Side-chain replacements in an antibody Fv modelled against a putative phage-related protein from Erwinia billingiae

The surface that the antibody covers combines a short helical stretch of the target, neighbouring strands with the turn that links them, and loops further along the chain. It presents both hydrophobic and polar side chains to the heavy (VH) and light (VL) variable domains. All structures and outcomes described here come from computational prediction, and none has been measured.

The target sequence is: MVFNDLERYRTKKIVEQFVELHRPPVSIRSLVDITYAIAGQTVELIEIRPSLGNKYSFAKIVYVRTKDVWMVYRTDSRANWRPYDVARTLEAALRMIGTDARECFFG

The starting antibody is: VH: DVQLVESGGGLVQPGGSRKLSCAASGFTFSRADMHWVRQAPEKGLEWVAYINHDGDKKYYADTVKGRFTISRDNPKNTLFLQMTSLRSEDTAMYYCARNNLTIAKPEQADQVWGAGTTVTVSS VL: DIQLTQSPASLAVSLGQRVTISCRASESVSDEDGSALQWYQQKPGQPPKLLIYAVSYLASGVPARFSGSGSGTDFSLNIHPVEEDDIAMYFCQQIKNKTITFGGGTKLEIK

Modelled complex:
């Protein structure tokens, strides 16, 4: 299953606002920055290291159409995806990640 | 506590081989990029090799390309450096190091280094 | 690889003085998003410690008497006021295009 064009546009706009809020100062971005990817009904948040050419997905948000919820995933100590929480909206899922109350995403 | 402990150093003849290990604890090793850095006696620091968190990107200094291989075993929290065709110029203290720069708290950047292990290449 | 040349190779200063250590790169380490140029301190018998990353940002726990500046090929580490705890070797380091190099080091001593 994938987002339709309107869903993808809305998702992109919401995620881009979150990413821009969390970007480091411009002068640090060659060492570390944040970006995202949208594939199917999944948003991945990605830490990048441009000077080393690397990417590290640190959060995954999956829309579950049948239940109309967004499943939030974190990585564990072995870099496997594990359930973190569920949100009713994409904005709430992103706020949960940004608050990082359990120090799972930006630690 | 965050710790890195190198082992596997010692005396080796020119042309020989040696495998260094670095045991990691106190942090999520499988999320960390790792480096090997060496320091010859009374000399400066020389970067040797880099490996990213899942091991699919590896970079080497020109001085060691073709002779050294960096690798990691994430389930065992261990970093390795396989050295072959050793030369007297490879004599050094070898450190493993973790980079800890994050996007959320860049002002909390640090690096963790081990105490090092010495490789001596001598006839 | 980009070569980093530090100067001076060594110096001795009195407590409370200002120290400036220079790092010159063989080619620009800057891009449109800044420069990945770091400074490390290595005290006798210890592994290196990160002082400054991205030219001017202090690493965790590093006192404000350390500062960094520069761009392109020319970079500086400044220490003011110098304290006895600052006796160490200092190294610059760059990351660009998947290449990592260190400068030759600068030894700081107190008179």
């Amino acid at each position: 299953m994938v987002f339709n064009d309107l869903e993808r546009y809305r998702t992109k706009k919401i995620v881009e606002q979150f990413v821009e809020l969390h970007r480091p100062p411009v002068s640090i971005r060659s060492l570390v920055d944040i970006t995202y990817a949208i594939a199917g009904q999944t948003v991945e948040l990605i830490e990048i290291r441009p000077s080393l050419g690397n990417k590290y997905s640190f959060a995954k948000i999956v829309y579950v159409r049948t239940k109309d919820v967004w499943m939030v995933y974190r990585t564990d100590s072995r870099a496997n995806w594990r359930p973190y929480d569920v949100a009713r909206t994409l904005e709430a899922a992103l706020r949960m990640i940004g608050t990082d109350a359990r120090e799972c995403f930006f630690g | 506590d965050v710790q890195l402990v190198e082992s596997g150093g010692g005396l080796v003849q020119p042309g020989g081989s040696r495998k260094l290990s670095c045991a990691a604890s106190g942090f999520t090793f499988s999320r960390a990029d790792m480096h090997w850095v060496r320091q010859a006696p009374e000399k400066g620091l020389e970067w040797v090799a880099y490996i990213n968190h899942d091991g699919d990107k590896k970079y080497y200094a020109d001085t060691v390309k073709g002779r050294f291989t960096i690798s990691r075993d994430n389930p065992k929290n261990t970093l390795f450096l396989q050295m072959t065709s050793l030369r007297s110029e490879d004599t050094a203290m070898y450190y493993c190091a973790r980079n800890n720069l994050t996007i959320a708290k860049p002002e909390q950047a640090d690096q963790v280094w081990g105490a090092g292990t010495t490789v001596t290449v001598s006839s | 690889d980009i070569q980093l040349t530090q100067s001076p190779a060594s110096l001795a200063v009195s407590l409370g003085q200002r120290v400036t250590i220079s790092c010159r790169a063989s080619e620009s380490v800057s891009d449109e998003d800044g420069s990945a140029l770091q400074w490390y301190q290595q005290k006798p018998g210890q592994p290196p410690k990160l002082l400054i990353y991205a030219v001017s940002y202090l690493a965790s726990g590093v006192p404000a008497r350390f500062s960094g500046s520069g761009s392109g090929t020319d970079f500086s580490l400044n220490i003011h006021p110098v304290e006895e705890d600052d006796i160490a070797m200092y190294f610059c380091q760059q990351i660009k295009n998947k290449t990592i190099t260190f400068g030759g080091g600068t030894k700081l001593e107190i008179k």

Residues are numbered sequentially along each chain, without an antibody numbering scheme. Antibody residues carry the prefix VH or VL, and the others belong to the target. Each step makes one or more replacements in the parent sequence, meaning the best design up to that point.

The first step is VL I100Y, which is predicted to bind worse than the parent sequence. VL Ile100, in CDR-L3, only grazes target Leu52, and with tyrosine there the complex can no longer be modelled with confidence. A large aromatic ring may not fit beside Leu52, although no reliable structure is available to show this. Isoleucine stays.

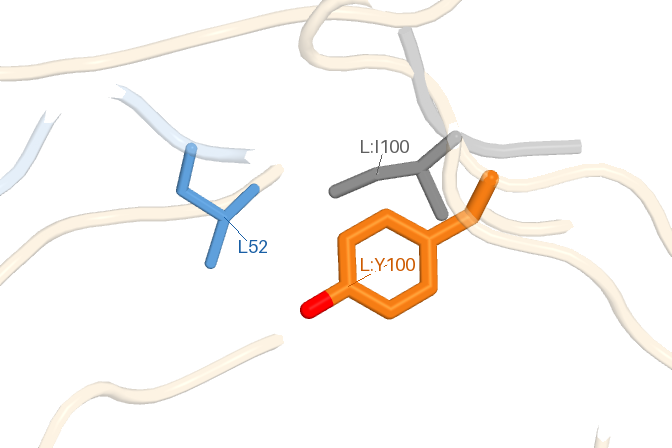
VL I100Y beside target Leu52, with the old side chain in gray, the new one in orange and target residues in blue. These views use one predicted model apiece and draw its polar contacts as dashes; a bond that most other predictions lack is treated as absent in the text.

The sequence containing VL Y57R is expected to bind about as tightly as the parent sequence. VL Tyr57, in CDR-L2, lies against Pro25 and Ile28 and hydrogen bonds to Ser27. Arginine reproduces these contacts, plausibly because it too has a long nonpolar stem and a polar tip. Elsewhere, VH Lys57 loses its packing against Asn54. The replacement is not kept.

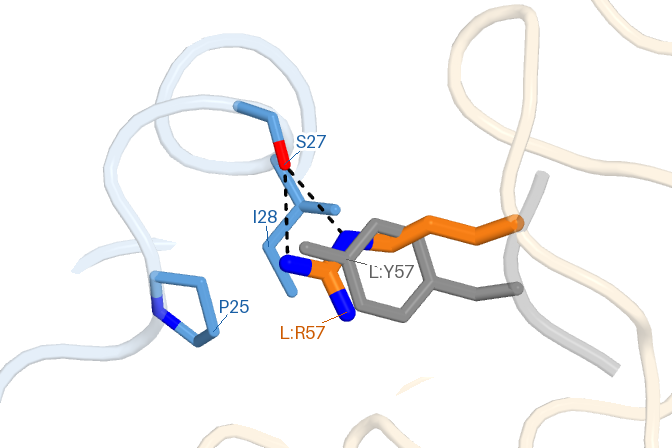
VL Y57R with target Pro25, Ser27 and Ile28.

Next, VH Q108K has essentially no effect on predicted binding. Neither glutamine nor lysine makes a lasting contact with the target from this CDR-H3 position, so the added charge appears to have no partner. Glutamine is retained.

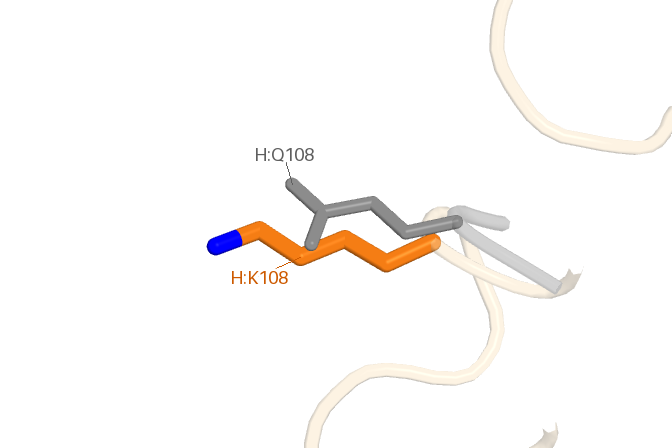
VH Q108K, with no target residue near enough to be drawn.

Between the parent sequence and the variant combining VH I103T with VL Y57H, neither is clearly the better predicted binder. VH Ile103, in CDR-H3, rests against Asp33, Ile34 and Glu47, whereas the smaller, more polar threonine only brushes Val32 and Glu47. VL His57 keeps the Ser27 hydrogen bond and the Ile28 contact but gives up Pro25, while the backbone of VL Ile95 gains a hydrogen bond to Ser51. Losses and gains may offset each other, and neither replacement is carried forward.

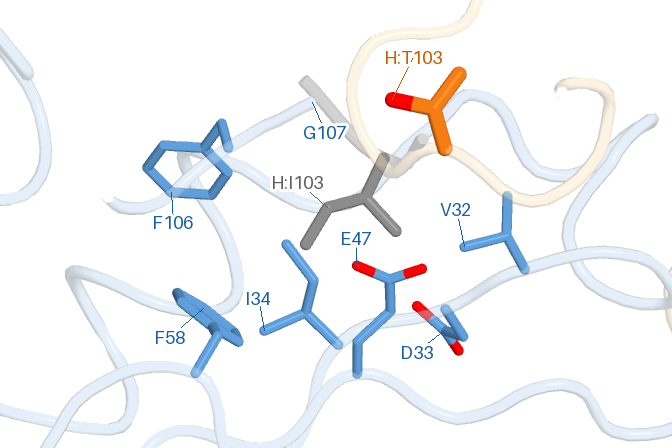
VH I103T among target Val32, Asp33, Ile34, Glu47 and Phe106.

The VL I95T variant is predicted to engage the target less strongly than the parent sequence does. VL Ile95, in CDR-L3, sits against Ser51 and Leu52, and the threonine variant yields no dependable binding arrangement. Threonine keeps the branched shape but is shorter and carries a hydroxyl, which suggests that this site needs hydrophobic bulk. Isoleucine remains.

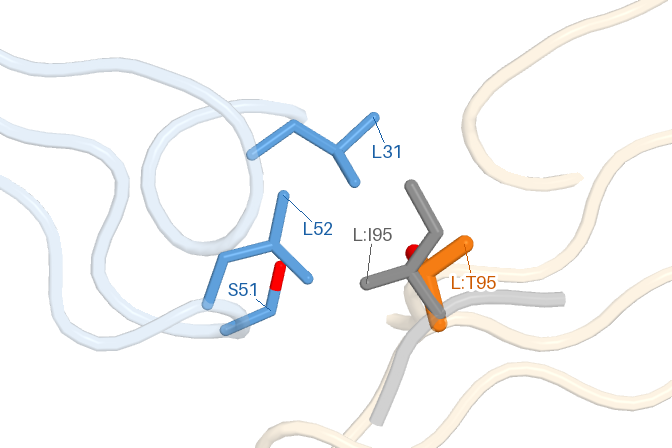
VL I95T with target Leu31, Ser51 and Leu52.

Versus the parent sequence, VL G34D together with VL Y57R is predicted to bind about equally well. VL Gly34, in CDR-L1, scarcely reaches Ser27 and Ser30. Aspartate contacts Ser27 and hydrogen bonds to the Ser30 side chain and the backbone of Arg29 and Ser30, while VL Arg57 again mimics tyrosine. The new bonds may only repay the cost of stripping water from a carboxylate. The pair is set aside.

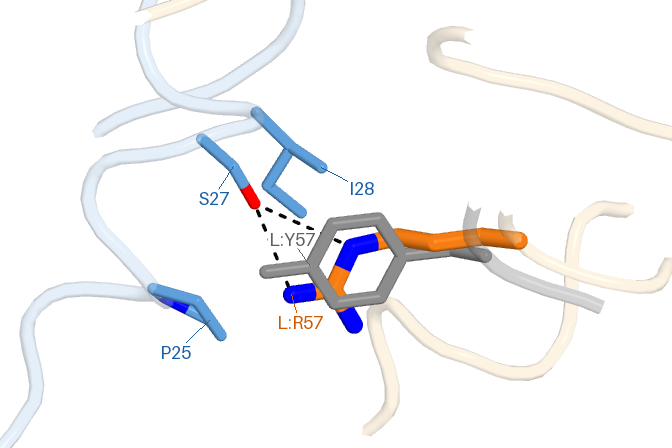
VL Y57R, in the variant that also carries VL G34D, with target Pro25, Ser27 and Ile28.

The sequence containing VL Y57M binds with roughly unchanged tightness in the prediction. Methionine loses the Ser27 hydrogen bond and the Pro25 contact, and makes only glancing contact with Ser27 and Ile28. The tyrosine's interactions therefore seem dispensable here, but with nothing gained it stays.

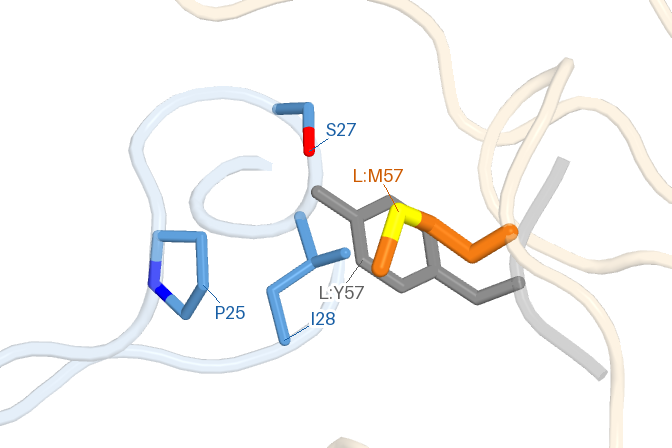
VL Y57M with target Pro25, Ser27 and Ile28.

Combining VL A54V with VL I95N is strongly unfavorable for predicted binding. In the parent sequence, VL Ala54 of CDR-L2 meets Ile28, and VL Ile95 meets Ser51 and Leu52. The variant cannot be placed on the target with confidence. Valine may crowd Ile28, and asparagine, like threonine, would remove hydrophobic surface beside Leu52, but their shares cannot be separated. Both are discarded.

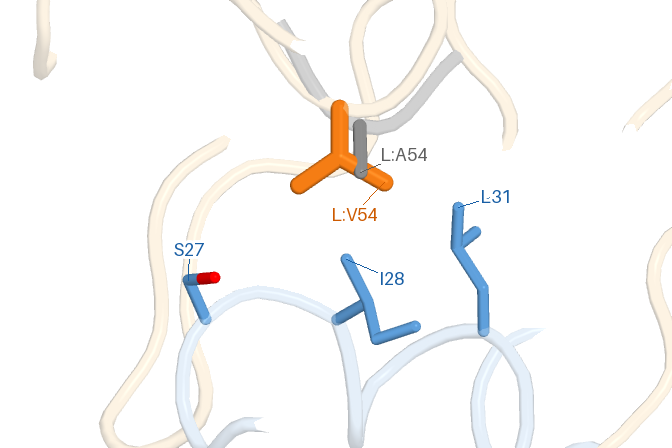
VL A54V with target Ser27, Ile28 and Leu31.

Comparing the parent sequence with the VH L101G variant, the prediction favors neither. VH Leu101, in CDR-H3, covers Leu31 and Val32 and hydrogen bonds to Arg49 through its backbone. Glycine preserves only that bond. However, VH Thr102 gains a hydrogen bond to the Phe106 backbone and VH Ile103 reaches Pro24, so the loop may compensate by resettling. Leucine is kept.

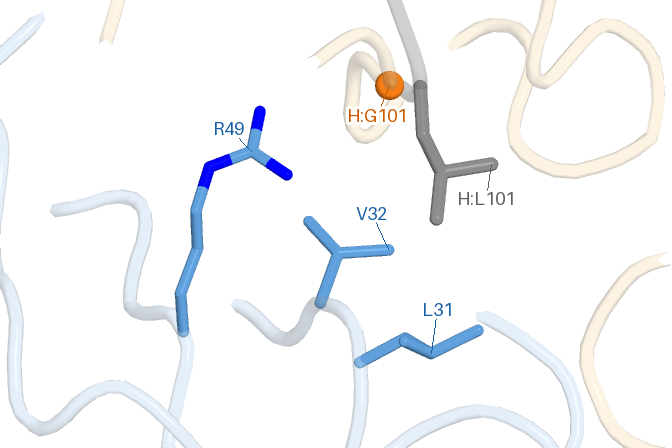
VH L101G with target Leu31, Val32 and Arg49.

The VH T102V variant is expected to engage the target about as strongly as the parent sequence. This CDR-H3 threonine skims Val32 and Gly107, and the similarly shaped valine skims Phe106. With so little contact, exchanging a hydroxyl for a methyl apparently matters little, and threonine stays.

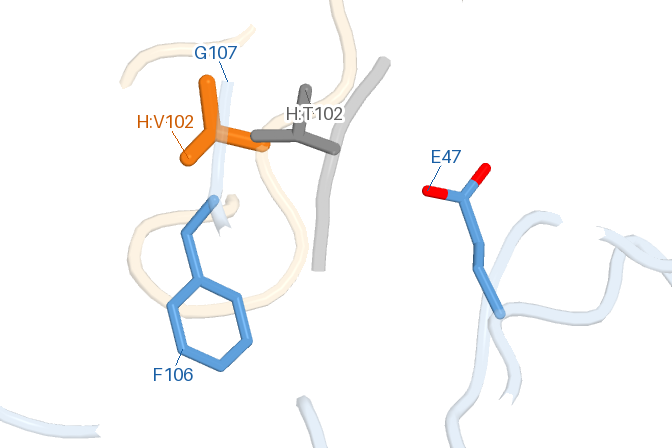
VH T102V with target Glu47, Phe106 and Gly107.

Versus the parent sequence, VH I103V together with VL D33N is predicted to bind better. VH Val103 keeps the isoleucine's contacts with Asp33, Ile34 and Glu47 and adds Pro24 and Phe106. A smaller side chain that remains nonpolar may seat more fully here. In CDR-L1, VL Asp33 lies against Arg29, and the neutral asparagine extends that contact to Ser30. Neither replacement is tested alone, so the gain belongs to the pair, and both enter the parent sequence.

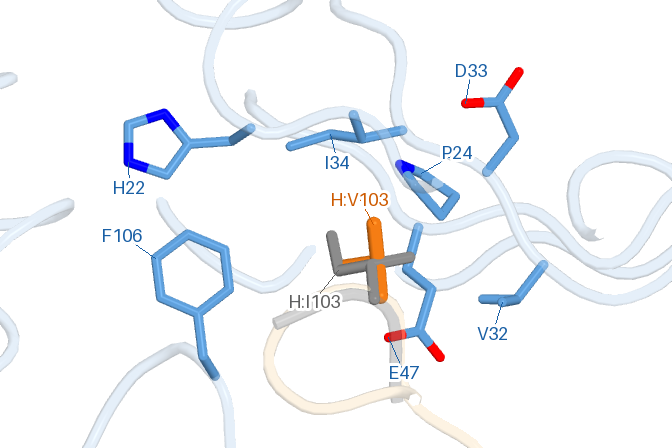
VH I103V among target Pro24, Asp33, Ile34, Glu47 and Phe106.

The sequence containing VL Y57I is predicted to bind more loosely than this new parent sequence. Isoleucine retains Ile28 but loses Pro25 and the Ser27 hydrogen bond, and VH Asn52 loses its hydrogen bond and packing with Asn54. Methionine also lacked the Ser27 bond and was tolerated, though in the earlier parent sequence, so that loss alone is an unlikely explanation. Branching close to the backbone may be the difficulty. Tyrosine is retained.

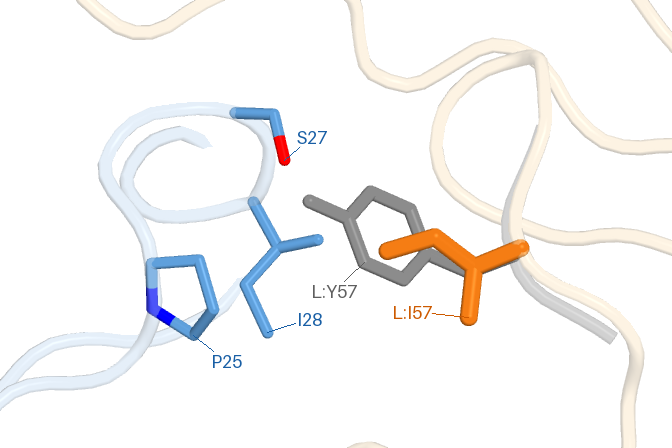
VL Y57I with target Pro25, Ser27 and Ile28.

In the following step, VH E107K is favorable for predicted binding. The CDR-H3 glutamate has no persistent target contact, and lysine only brushes Pro25, but the adjacent VH Pro106 now settles against Pro24 and Pro25. No new salt bridge appears, so the benefit may come indirectly, from the position of the loop. Lysine is carried forward.

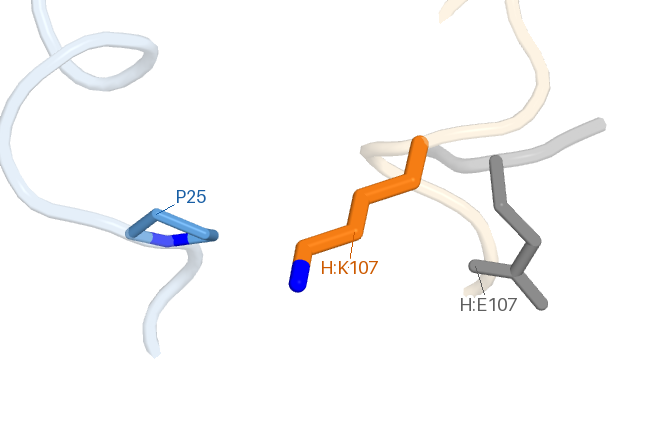
VH E107K beside target Pro25.

Of the parent sequence and the VH K57L variant, the better predicted binder is the variant. VH Lys57, in CDR-H2, makes only marginal contact with Gly53 and Asn54, whereas leucine fits against Asn54. That residue also gains a hydrogen bond from VH His53 and loses one from VH Tyr50. A compact, uncharged side chain may cover this turn better than a flexible, charged one. Leucine is adopted.

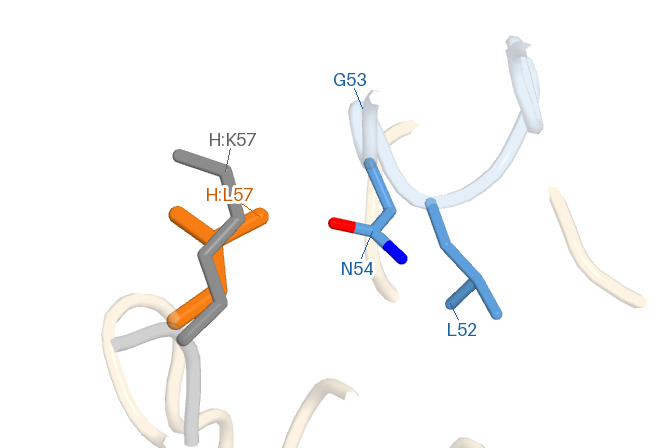
VH K57L with target Leu52, Gly53 and Asn54.

The best design overall thus carries VH K57L, VH I103V, VH E107K and VL D33N. It is predicted to bind far better than the starting antibody, with moderate confidence in the modelled interface.

Its sequence is: VH: DVQLVESGGGLVQPGGSRKLSCAASGFTFSRADMHWVRQAPEKGLEWVAYINHDGDLKYYADTVKGRFTISRDNPKNTLFLQMTSLRSEDTAMYYCARNNLTVAKPKQADQVWGAGTTVTVSS VL: DIQLTQSPASLAVSLGQRVTISCRASESVSDENGSALQWYQQKPGQPPKLLIYAVSYLASGVPARFSGSGSGTDFSLNIHPVEEDDIAMYFCQQIKNKTITFGGGTKLEIK

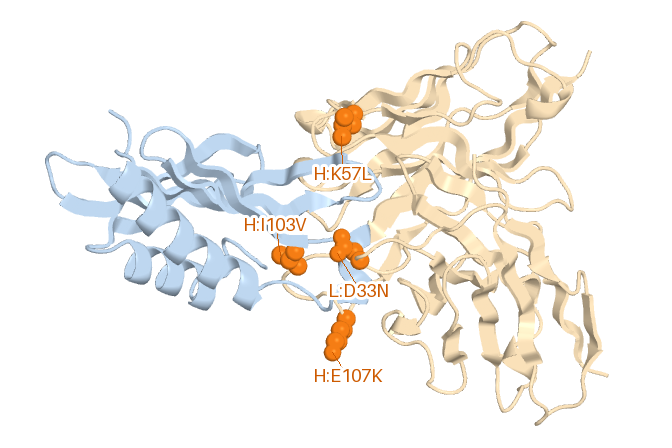
The whole final complex, with the target in pale blue, the antibody in pale orange and side chains that differ from the start as orange spheres.

Taken together, the predictions favor hydrophobic cover for target Leu52, supplied by VL Ile95 and VL Ile100 alongside VH Tyr50, VH Tyr59 and VL Lys98. They favor a small nonpolar residue at VH 103 against Ile34 and Phe106, as seen together with asparagine at VL 33, as well as leucine at VH 57 beside Asn54 and lysine at VH 107 near Pro25. The salt bridge from VH Asp33 to Arg49 persists, though it is never tested. Beside Ser27 and Ile28, VL 57 accepts tyrosine, arginine or methionine, and VH 101, 102 and 108 tolerate the replacements tried. The predictions argue against polar residues at VL 95, tyrosine at VL 100, isoleucine at VL 57 and, less certainly, added bulk at VL 54.